Target, the antitoxin Xre/MbcA/ParS-like toxin-binding domain-containing protein: MLALQPVDTAVTAFRPDPITQDEAAAMFRAVLNLFGKWELTDEQAATLLDMPVRSYRRWKAEGPGRVSRDGRARLSNLMGIHKALRIIFSEATRGYAWIRPANDAFGGSSALDVMLGGELTDIMRVRRYLDAERGGW

Starting minibinder: SKEEIEEVIDLVIMFYRMDEDFNKSIKLENSDISVLFTKEEGGIDIRITKGSRTLDIRIINFSSELLEKTLEEFL

This is the structural model for those sequences.
Amino acid sequence: MLALQPVDTAVTAFRPDPITQDEAAAMFRAVLNLFGKWELTDEQAATLLDMPVRSYRRWKAEGPGRVSRDGRARLSNLMGIHKALRIIFSEATRGYAWIRPANDAFGGSSALDVMLGGELTDIMRVRRYLDAERGGW
Amino acid sequence: SKEEIEEVIDLVIMFYRMDEDFNKSIKLENSDISVLFTKEEGGIDIRITKGSRTLDIRIINFSSELLEKTLEEFL
Repeated sequence: MLALQPVDTAVTAFRPDPITQDEAAAMFRAVLNLFGKWELTDEQAATLLDMPVRSYRRWKAEGPGRVSRDGRARLSNLMGIHKALRIIFSEATRGYAWIRPANDAFGGSSALDVMLGGELTDIMRVRRYLDAERGGW
Repeated sequence: SKEEIEEVIDLVIMFYRMDEDFNKSIKLENSDISVLFTKEEGGIDIRITKGSRTLDIRIINFSSELLEKTLEEFL
């Protein structure tokens, strides 16, 4: 029996690693720093994380509790936005400022206004735009 | 400094779980520190440079406590 399997050097896409609680806590702290750079109010920050503002303030003061699947997805996409801004803009402050001006890519809304729509897909829309800019020209 | 350590950790968590090919050097905001990220099989390698000093770390499993301790000794 002569059966040869192709050599596969690619990382398999069928084995996703779950985000640990330590990673989720580190992501939350990093996202807090991003929100500080963006000068968001607590209400705006809570909207992006789909949290009651009182819960957001508690997490900020005392550290995060258990992060839901939706919360992890929101944190992951916000980190992806942060990463893209640090890649695209050599001066980090220009990257942080990018979210506020009116933007033709969003029909005249700012990227911040898009994200404040509060749905995960709103955040993903901004993340996908930035990923195309850094990778696609 | 504590701010420098925190920024490095933030950069590490940004790049640690991103499933992309990358070799990217990122300079810290208000510091002479740069961090080079290299995707490796099973993890990432990071090279932290401050002036003429370098620290190389291989990260297979993220641990904020271990990373902070290591960075405190270097920075």

All structures and effects described here come from computation, not from laboratory measurement.

## Design 1

Q: What do I13L and R17A, both in the binder's first helix, do to the starting design?

A: Predicted affinity falls sharply. Binder I13 originally rests against target E23 and M27, while binder R17 forms a salt bridge with target E23 and hydrogen-bonds to the target backbone at D17 and P18. The variant cannot be placed reliably. Alanine can make none of those polar interactions, a plausible cause, though leucine may share the blame. The start remains the running best.

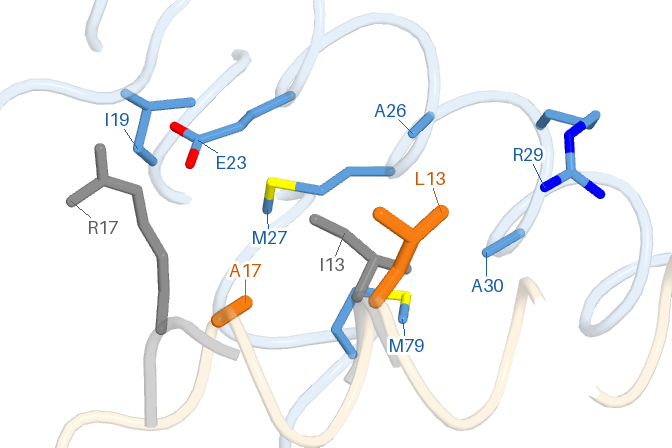
R17A and I13L are overlaid on the earlier pose near target I19, E23 and M27, with old side chains gray, new ones orange and target residues blue. Each close-up shows one of several predicted models, with close polar atoms joined by dashes; a bond that most other predictions lack is treated as absent in the text.

## Design 2

Q: How does the binder fare with M18Y, in the loop after its first helix, and I26Y, in its first strand?

A: The pair is disfavored by the calculation and is dropped. Binder M18 lies against target K83, whereas Y18 hydrogen-bonds to target S76 and, through backbone, to K83. Binder position 26 stays at the fringe, near target R86. The binder shifts, perhaps to accommodate the rings, and its new contacts with target L4 and P6 apparently do not compensate.

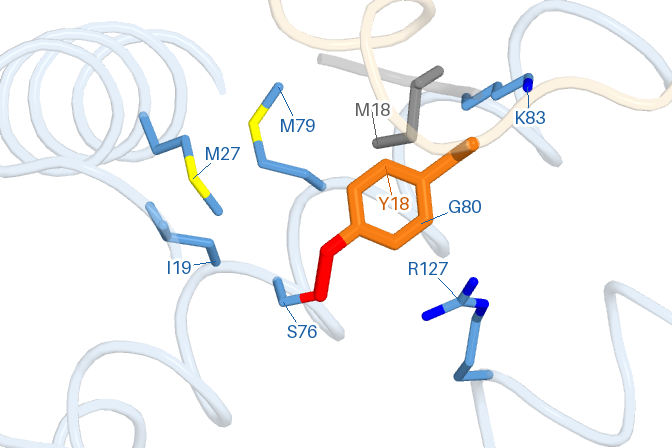
M18Y is shown with target residues including S76, M79 and K83.

## Design 3

Q: What follows from E7D alone, in the binder's first helix?

A: A large predicted loss follows, so E7 stays. Binder E7 forms a salt bridge with target R86, and with D7 no dependable binding arrangement emerges. Aspartate keeps the charge but is one methylene shorter, which suggests that reach matters here as well as charge.

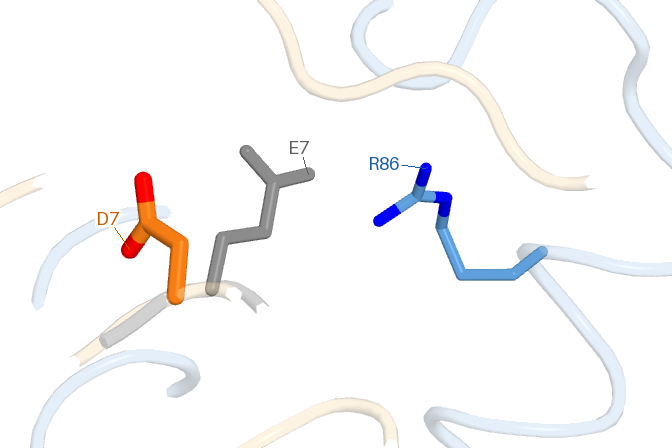
E7D is shown beside target R86.

## Design 4

Q: What happens when L11R and I13R put two arginines into the binder's first helix?

A: They are expected to reduce affinity greatly, and neither is kept. Binder L11 only grazes target R86, while binder I13 sits against target E23 and M27. The variant's position on the target is uncertain. One arginine could repel target R86 and the other could disrupt nonpolar packing, but their effects cannot be separated.

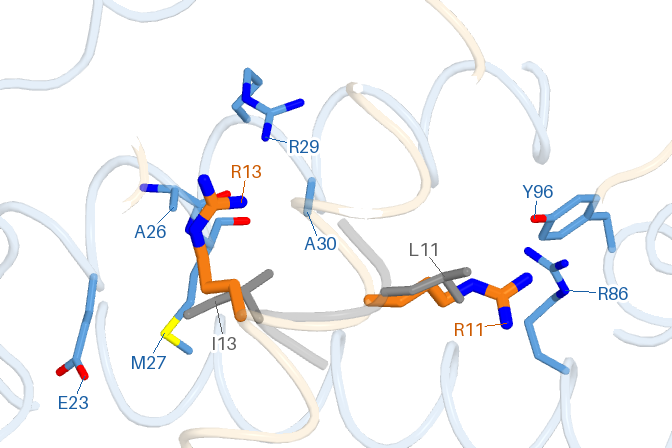
I13R and L11R are superimposed on the earlier pose near target E23, M27 and R86.

## Design 5

Q: What is the effect of F22I in the binder's first strand, with F62W in the loop before its second helix?

A: Predicted affinity rises, and both substitutions enter the running best. Binder F62 contacts target E23 and A26, and the larger W62 ring extends to target D22 too. Binder F22 has no lasting contact, while I22 just reaches target I87. The pose also moves, bringing binder I13 against target M79. Broader packing is a reasonable explanation, though either substitution could drive the result.

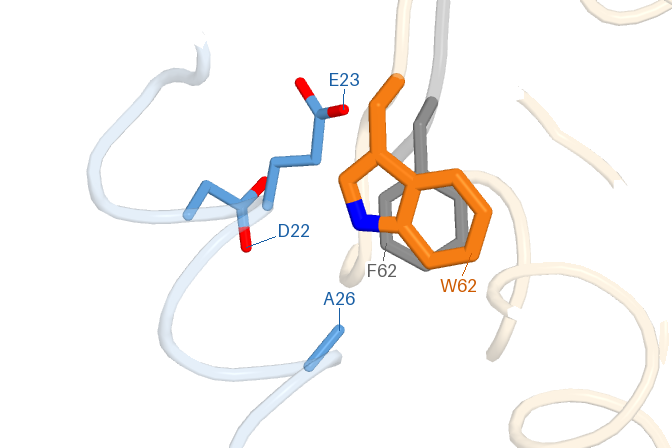
F62W is shown with target D22, E23 and A26.

## Design 6

Q: How do E6Q in the binder's first helix and K24Y in its first strand compare with the running best?

A: They give a predicted loss and are set aside. Binder E6 lies against target R29 and makes a backbone hydrogen bond with it, but Q6 hardly meets it. Binder K24 contacts target I87, whereas Y24 lies along target H82, K83 and R86, hydrogen-bonding to H82 and R86. The pose shifts, and binder D10 loses target A30 and N33. The new bonds may cost the helix its fit.

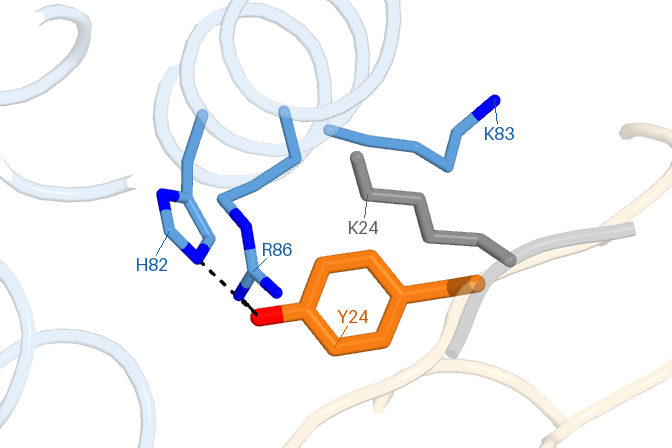
K24Y is shown near target H82, K83 and R86, with the old binder overlaid on the new pose.

## Design 7

Q: What does M18S do in the loop after the binder's first helix?

A: It is expected to enhance affinity and joins the running best. Binder M18 only brushes target K83 in this background, whereas S18 hydrogen-bonds to it. Binder I26 also settles against target I87. This lone substitution earns the credit, probably because a small hydroxyl-bearing side chain suits the lysine better than a loosely placed methionine.

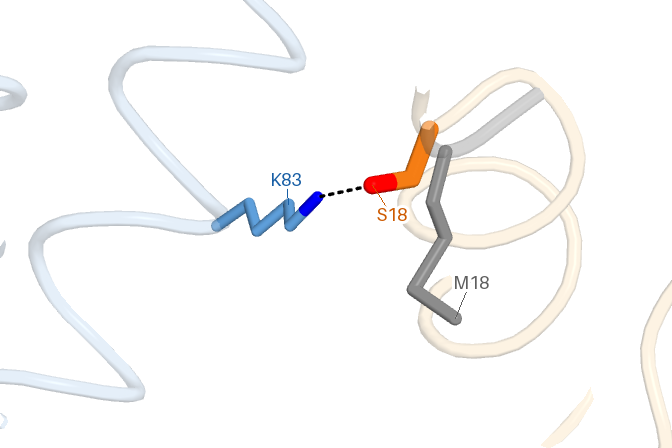
M18S is shown next to target K83.

## Design 8

Q: What comes of L28R, in the loop after the binder's first strand, together with S64H, in its second helix?

A: The calculation strongly disfavors them, leaving the running best unchanged. Binder S64 hydrogen-bonds to target D22 through both side chain and backbone, and binder L28 skims target R86. The variant yields no trustworthy pose. Histidine may not fit where serine does, and the new arginine may be repelled by target R86.

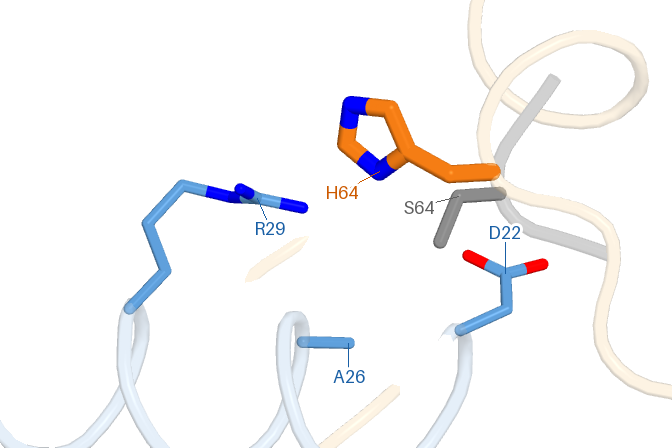
S64H is overlaid on the earlier pose beside target D22, A26 and R29.

## Design 9

Q: How does the binder respond to E6D in its first helix and K24V in its first strand?

A: Predicted affinity is about the same, and the pair is not adopted. Binder E6 hydrogen-bonds to target N33 in the running best, while D6 merely grazes target R29. Binder V24 meets target I87 just as K24 does. Unless the two effects cancel, neither that hydrogen bond nor the lysine's charge seems essential.

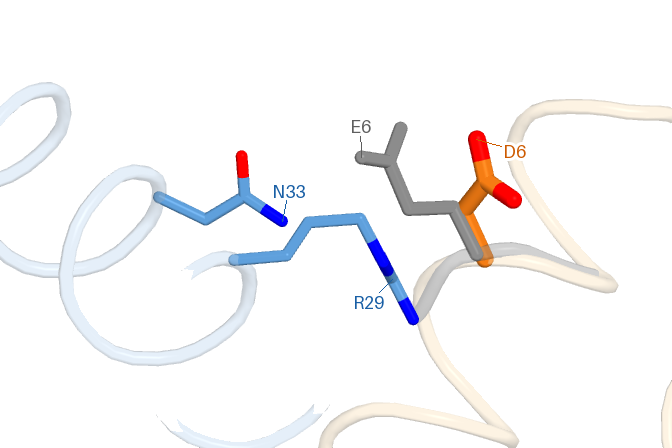
E6D is shown with target R29 and N33.

## Design 10

Q: What happens when S18M restores the binder's loop methionine and S34I alters its second strand?

A: Predicted affinity falls, so both serines stay. Binder position 18 trades its hydrogen bond to target K83 for simple packing, while binder position 34 makes no persistent target contact in either form. The lost bond is the likelier cause, in agreement with design 7, although an indirect effect of S34I is possible.

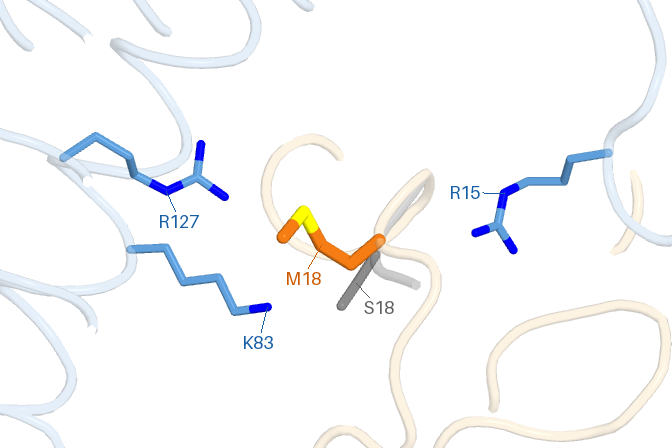
S18M is shown near target R15, K83 and R127, with the old binder placed on the new pose.

## Design 11

Q: What is the result of E7I in the binder's first helix and E29W in the loop after its first strand?

A: The result is a large predicted loss, and both glutamates are retained. Binder E7 pairs with target R86. Binder E29 forms a salt bridge with target K37, rests on target A92 and hydrogen-bonds to target Y96. The variant cannot be positioned with confidence, plausibly because neither replacement can form a salt bridge with this basic patch.

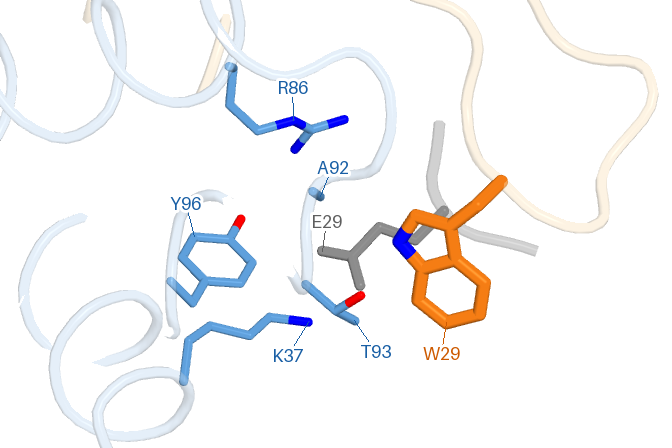
E29W is superimposed on the earlier pose near target K37, R86, A92 and Y96.

## Design 12

Q: What does E7D do now that the binder carries F22I, F62W and M18S?

A: It is again expected to reduce affinity, though less severely than in design 3, and is not kept. Binder D7 loses the salt bridge to target R86 and finds no stable partner. The binder shifts, its F15 and I26 leave target I87, and its E29 loses the hydrogen bond to target Y96. Both backgrounds point to a need for glutamate's length.

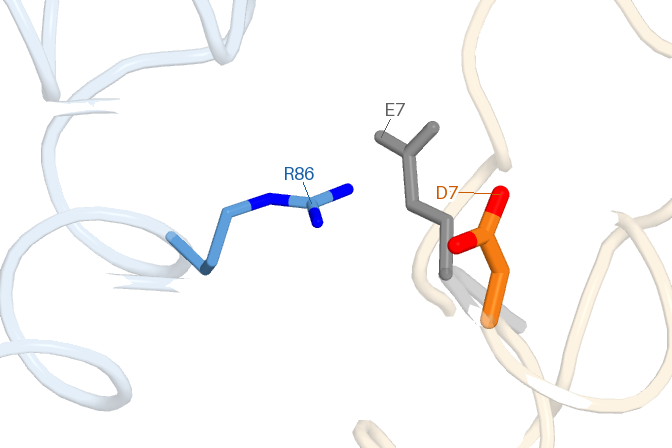
E7D is drawn with target R86.

## Design 13

Q: How does S63N, in the loop before the binder's second helix, fare?

A: The calculation shows essentially no change, so S63 stays. Either side chain makes only glancing contact with target D22. Elsewhere, binder R17 gains contacts with target D17 and I19, while binder I26 loses target I87. The position seems peripheral enough to accept either small polar residue.

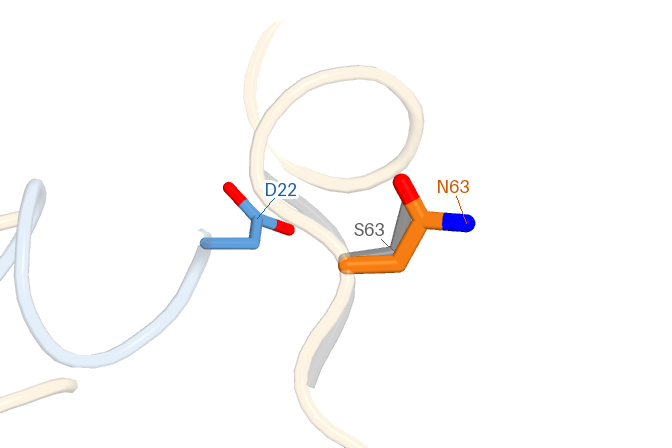
S63N is shown beside target D22.

## Design 14

Q: What do S18N, in the loop after the binder's first helix, and S64Q, in its second helix, do together?

A: They bring a predicted loss and are discarded. Binder N18 preserves the hydrogen bond to target K83. Binder Q64, however, gives up serine's hydrogen bonds to target D22 and only skims target A26 and R29. This hints that position 64 needs a short side chain, though the substitutions are not tested separately and binder I26 also leaves target I87.

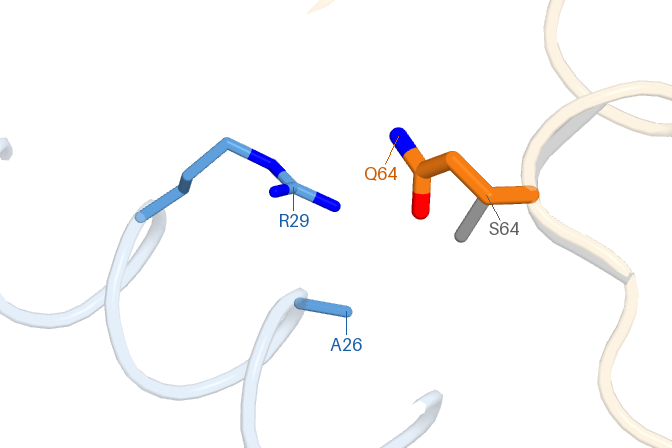
S64Q is shown near target A26 and R29, with the old binder overlaid on the new pose.

## Design 15

Q: What is the effect of N61K, in the loop before the binder's second helix?

A: Predicted affinity holds roughly level, and the running best is unchanged. Neither asparagine nor lysine keeps a contact with the target here, which may be why the added charge matters little. Elsewhere, binder R17 gains target D17 and I19, and binder I26 loses target I87.

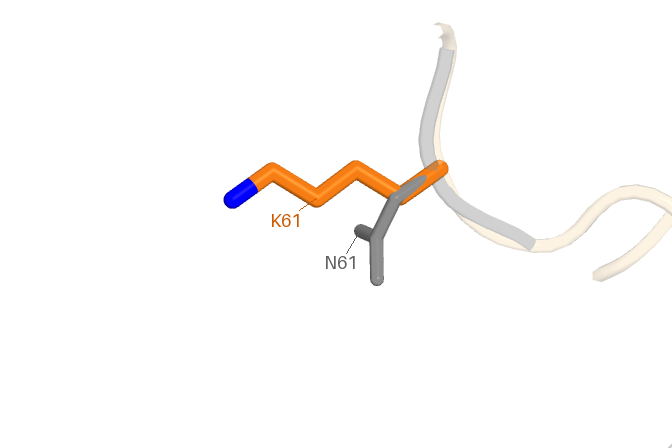
N61K is shown with the old binder placed on the new pose and no target residue near enough to draw.

## Design 16

Q: What follows from V12A in the binder's first helix and K24Q in its first strand?

A: The pair is favored by the calculation and is carried forward. Binder position 12 has no regular target contact before or after, and binder Q24 retains the packing against target I87. The pose shifts, however, so that binder Y16 hydrogen-bonds to target E23 and binder R17 lies against target M27 and M79. The benefit may come from this reseating of the helix, which cannot be assigned to either substitution alone.

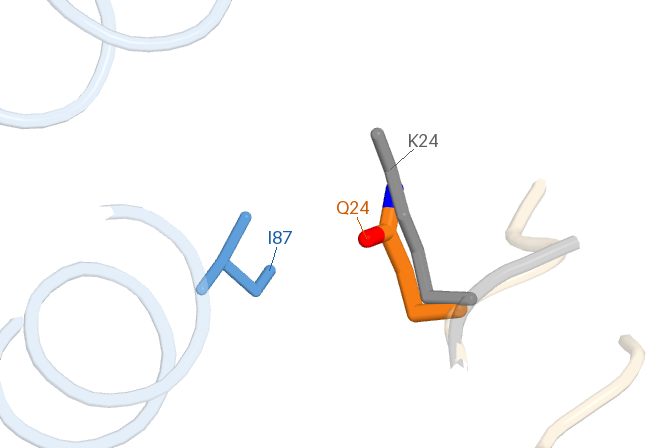
K24Q is shown beside target I87, with the old binder superimposed on the new pose.

## Design 17

Q: How do M14L, in the binder's first helix, and L28Q, in the loop after its first strand, fare?

A: Predicted affinity falls, and neither is adopted. Binder L14 contacts target M79, H82 and K83 as methionine does, and binder position 28 still only brushes target R86. The neighboring binder E29, though, loses its salt bridges to target K37 and R86. That may explain the result better than anything at the substituted positions.

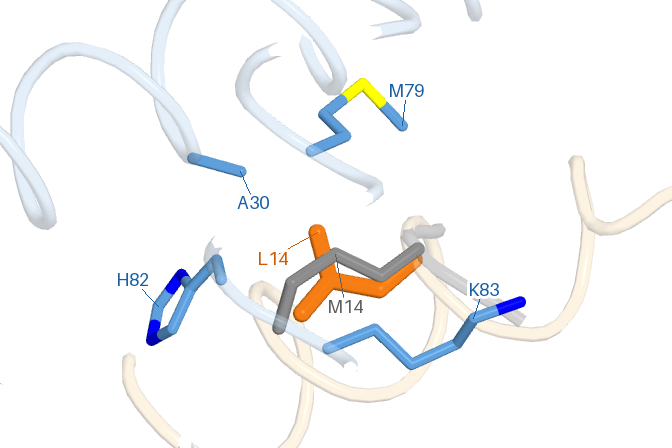
M14L is shown among target A30, M79, H82 and K83.

## Design 18

Q: What happens when N23T, in the binder's first strand, accompanies N61K?

A: There is a predicted gain, and both enter the running best. Neither position has a sustained target contact before or after, and binder Y16 even loses its hydrogen bond to target E23, so the contacts do not explain the result. N61K alone makes little difference in design 15, which hints at N23T, but the background has since changed.

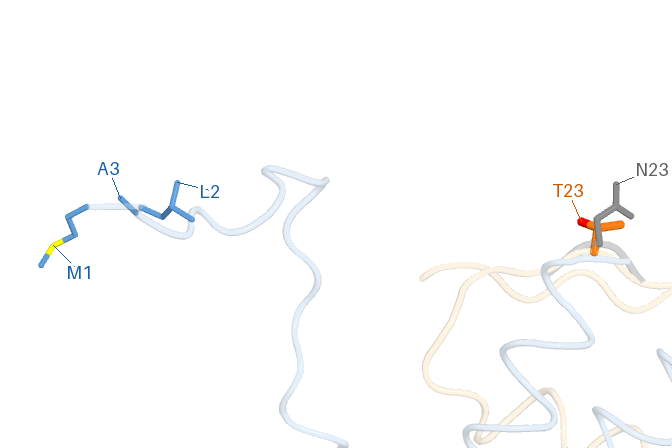
N23T is shown with target M1, L2 and A3.

## Design 19

Q: What do two tyrosines, I13Y and R17Y, do in the binder's first helix?

A: They are expected to reduce affinity sharply and are not kept. Binder position 13 moves from target A26 and M27 to target A30. Binder Y17 still meets target M27 and M79 and removes a positive charge near target R72, but it forfeits the salt bridge to target E23. The pose shifts, and binder M14 loses target M79. Both the added bulk and the lost charge pairing may contribute.

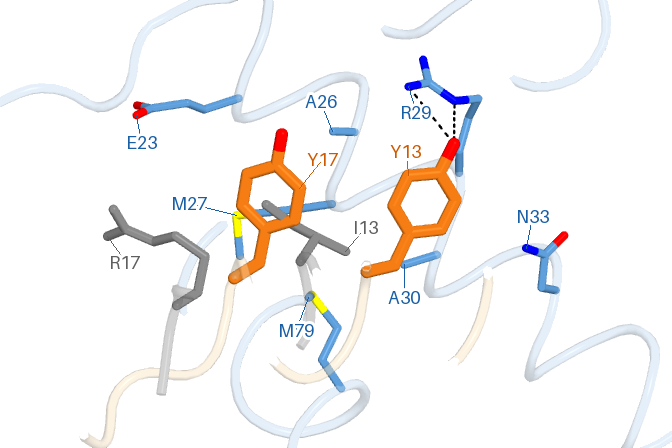
R17Y and I13Y are shown with target residues including E23, A26, M27, A30 and M79.

## The overall best

Design 18 is the overall best, with a large predicted gain over the start and a confidently modelled interface. It carries V12A, M18S, F22I, N23T, K24Q, N61K and F62W.

Its sequence: SKEEIEEVIDLAIMFYRSDEDITQSIKLENSDISVLFTKEEGGIDIRITKGSRTLDIRIIKWSSELLEKTLEEFL

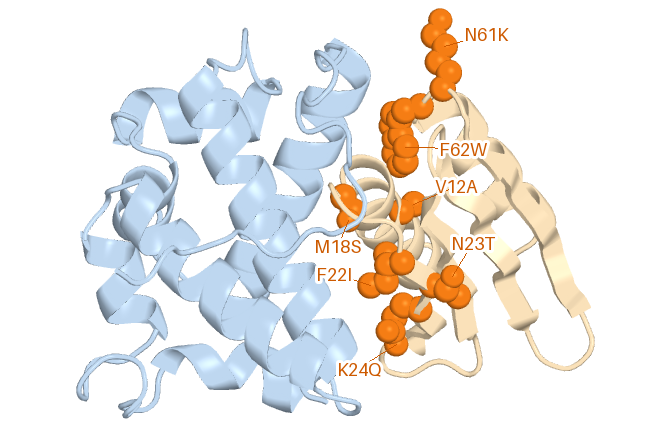
The whole final complex is shown with the target pale blue, the binder pale orange and the side chains that differ from the start as orange spheres.

## What this target wants

The predictions favor a binder helix with nonpolar side chains at its center: I13 against target A26 and M27, and M14 against target M79 and H82. Around them, they favor long, complementary charges. Binder E7 reaches target R86, binder R17 pairs with target E23, and binder E29 engages target K37 and R86. Binder D10 and E20 also make polar contacts, though neither is varied.

Toward the edges, the calculation prefers small hydrogen-bonding residues, with binder S18 at target K83 and binder S64 at target D22. A broad ring at binder position 62 covers target D22, E23 and A26, although its benefit is seen only alongside F22I. Binder positions 61 and 63 appear tolerant.

The predictions argue against shortening binder E7, replacing its salt-bridging residues with uncharged ones, or enlarging its serines at 18 and 64. Every design that replaces binder I13 suffers a large predicted loss, always with a second substitution, so isoleucine is the cautious choice there.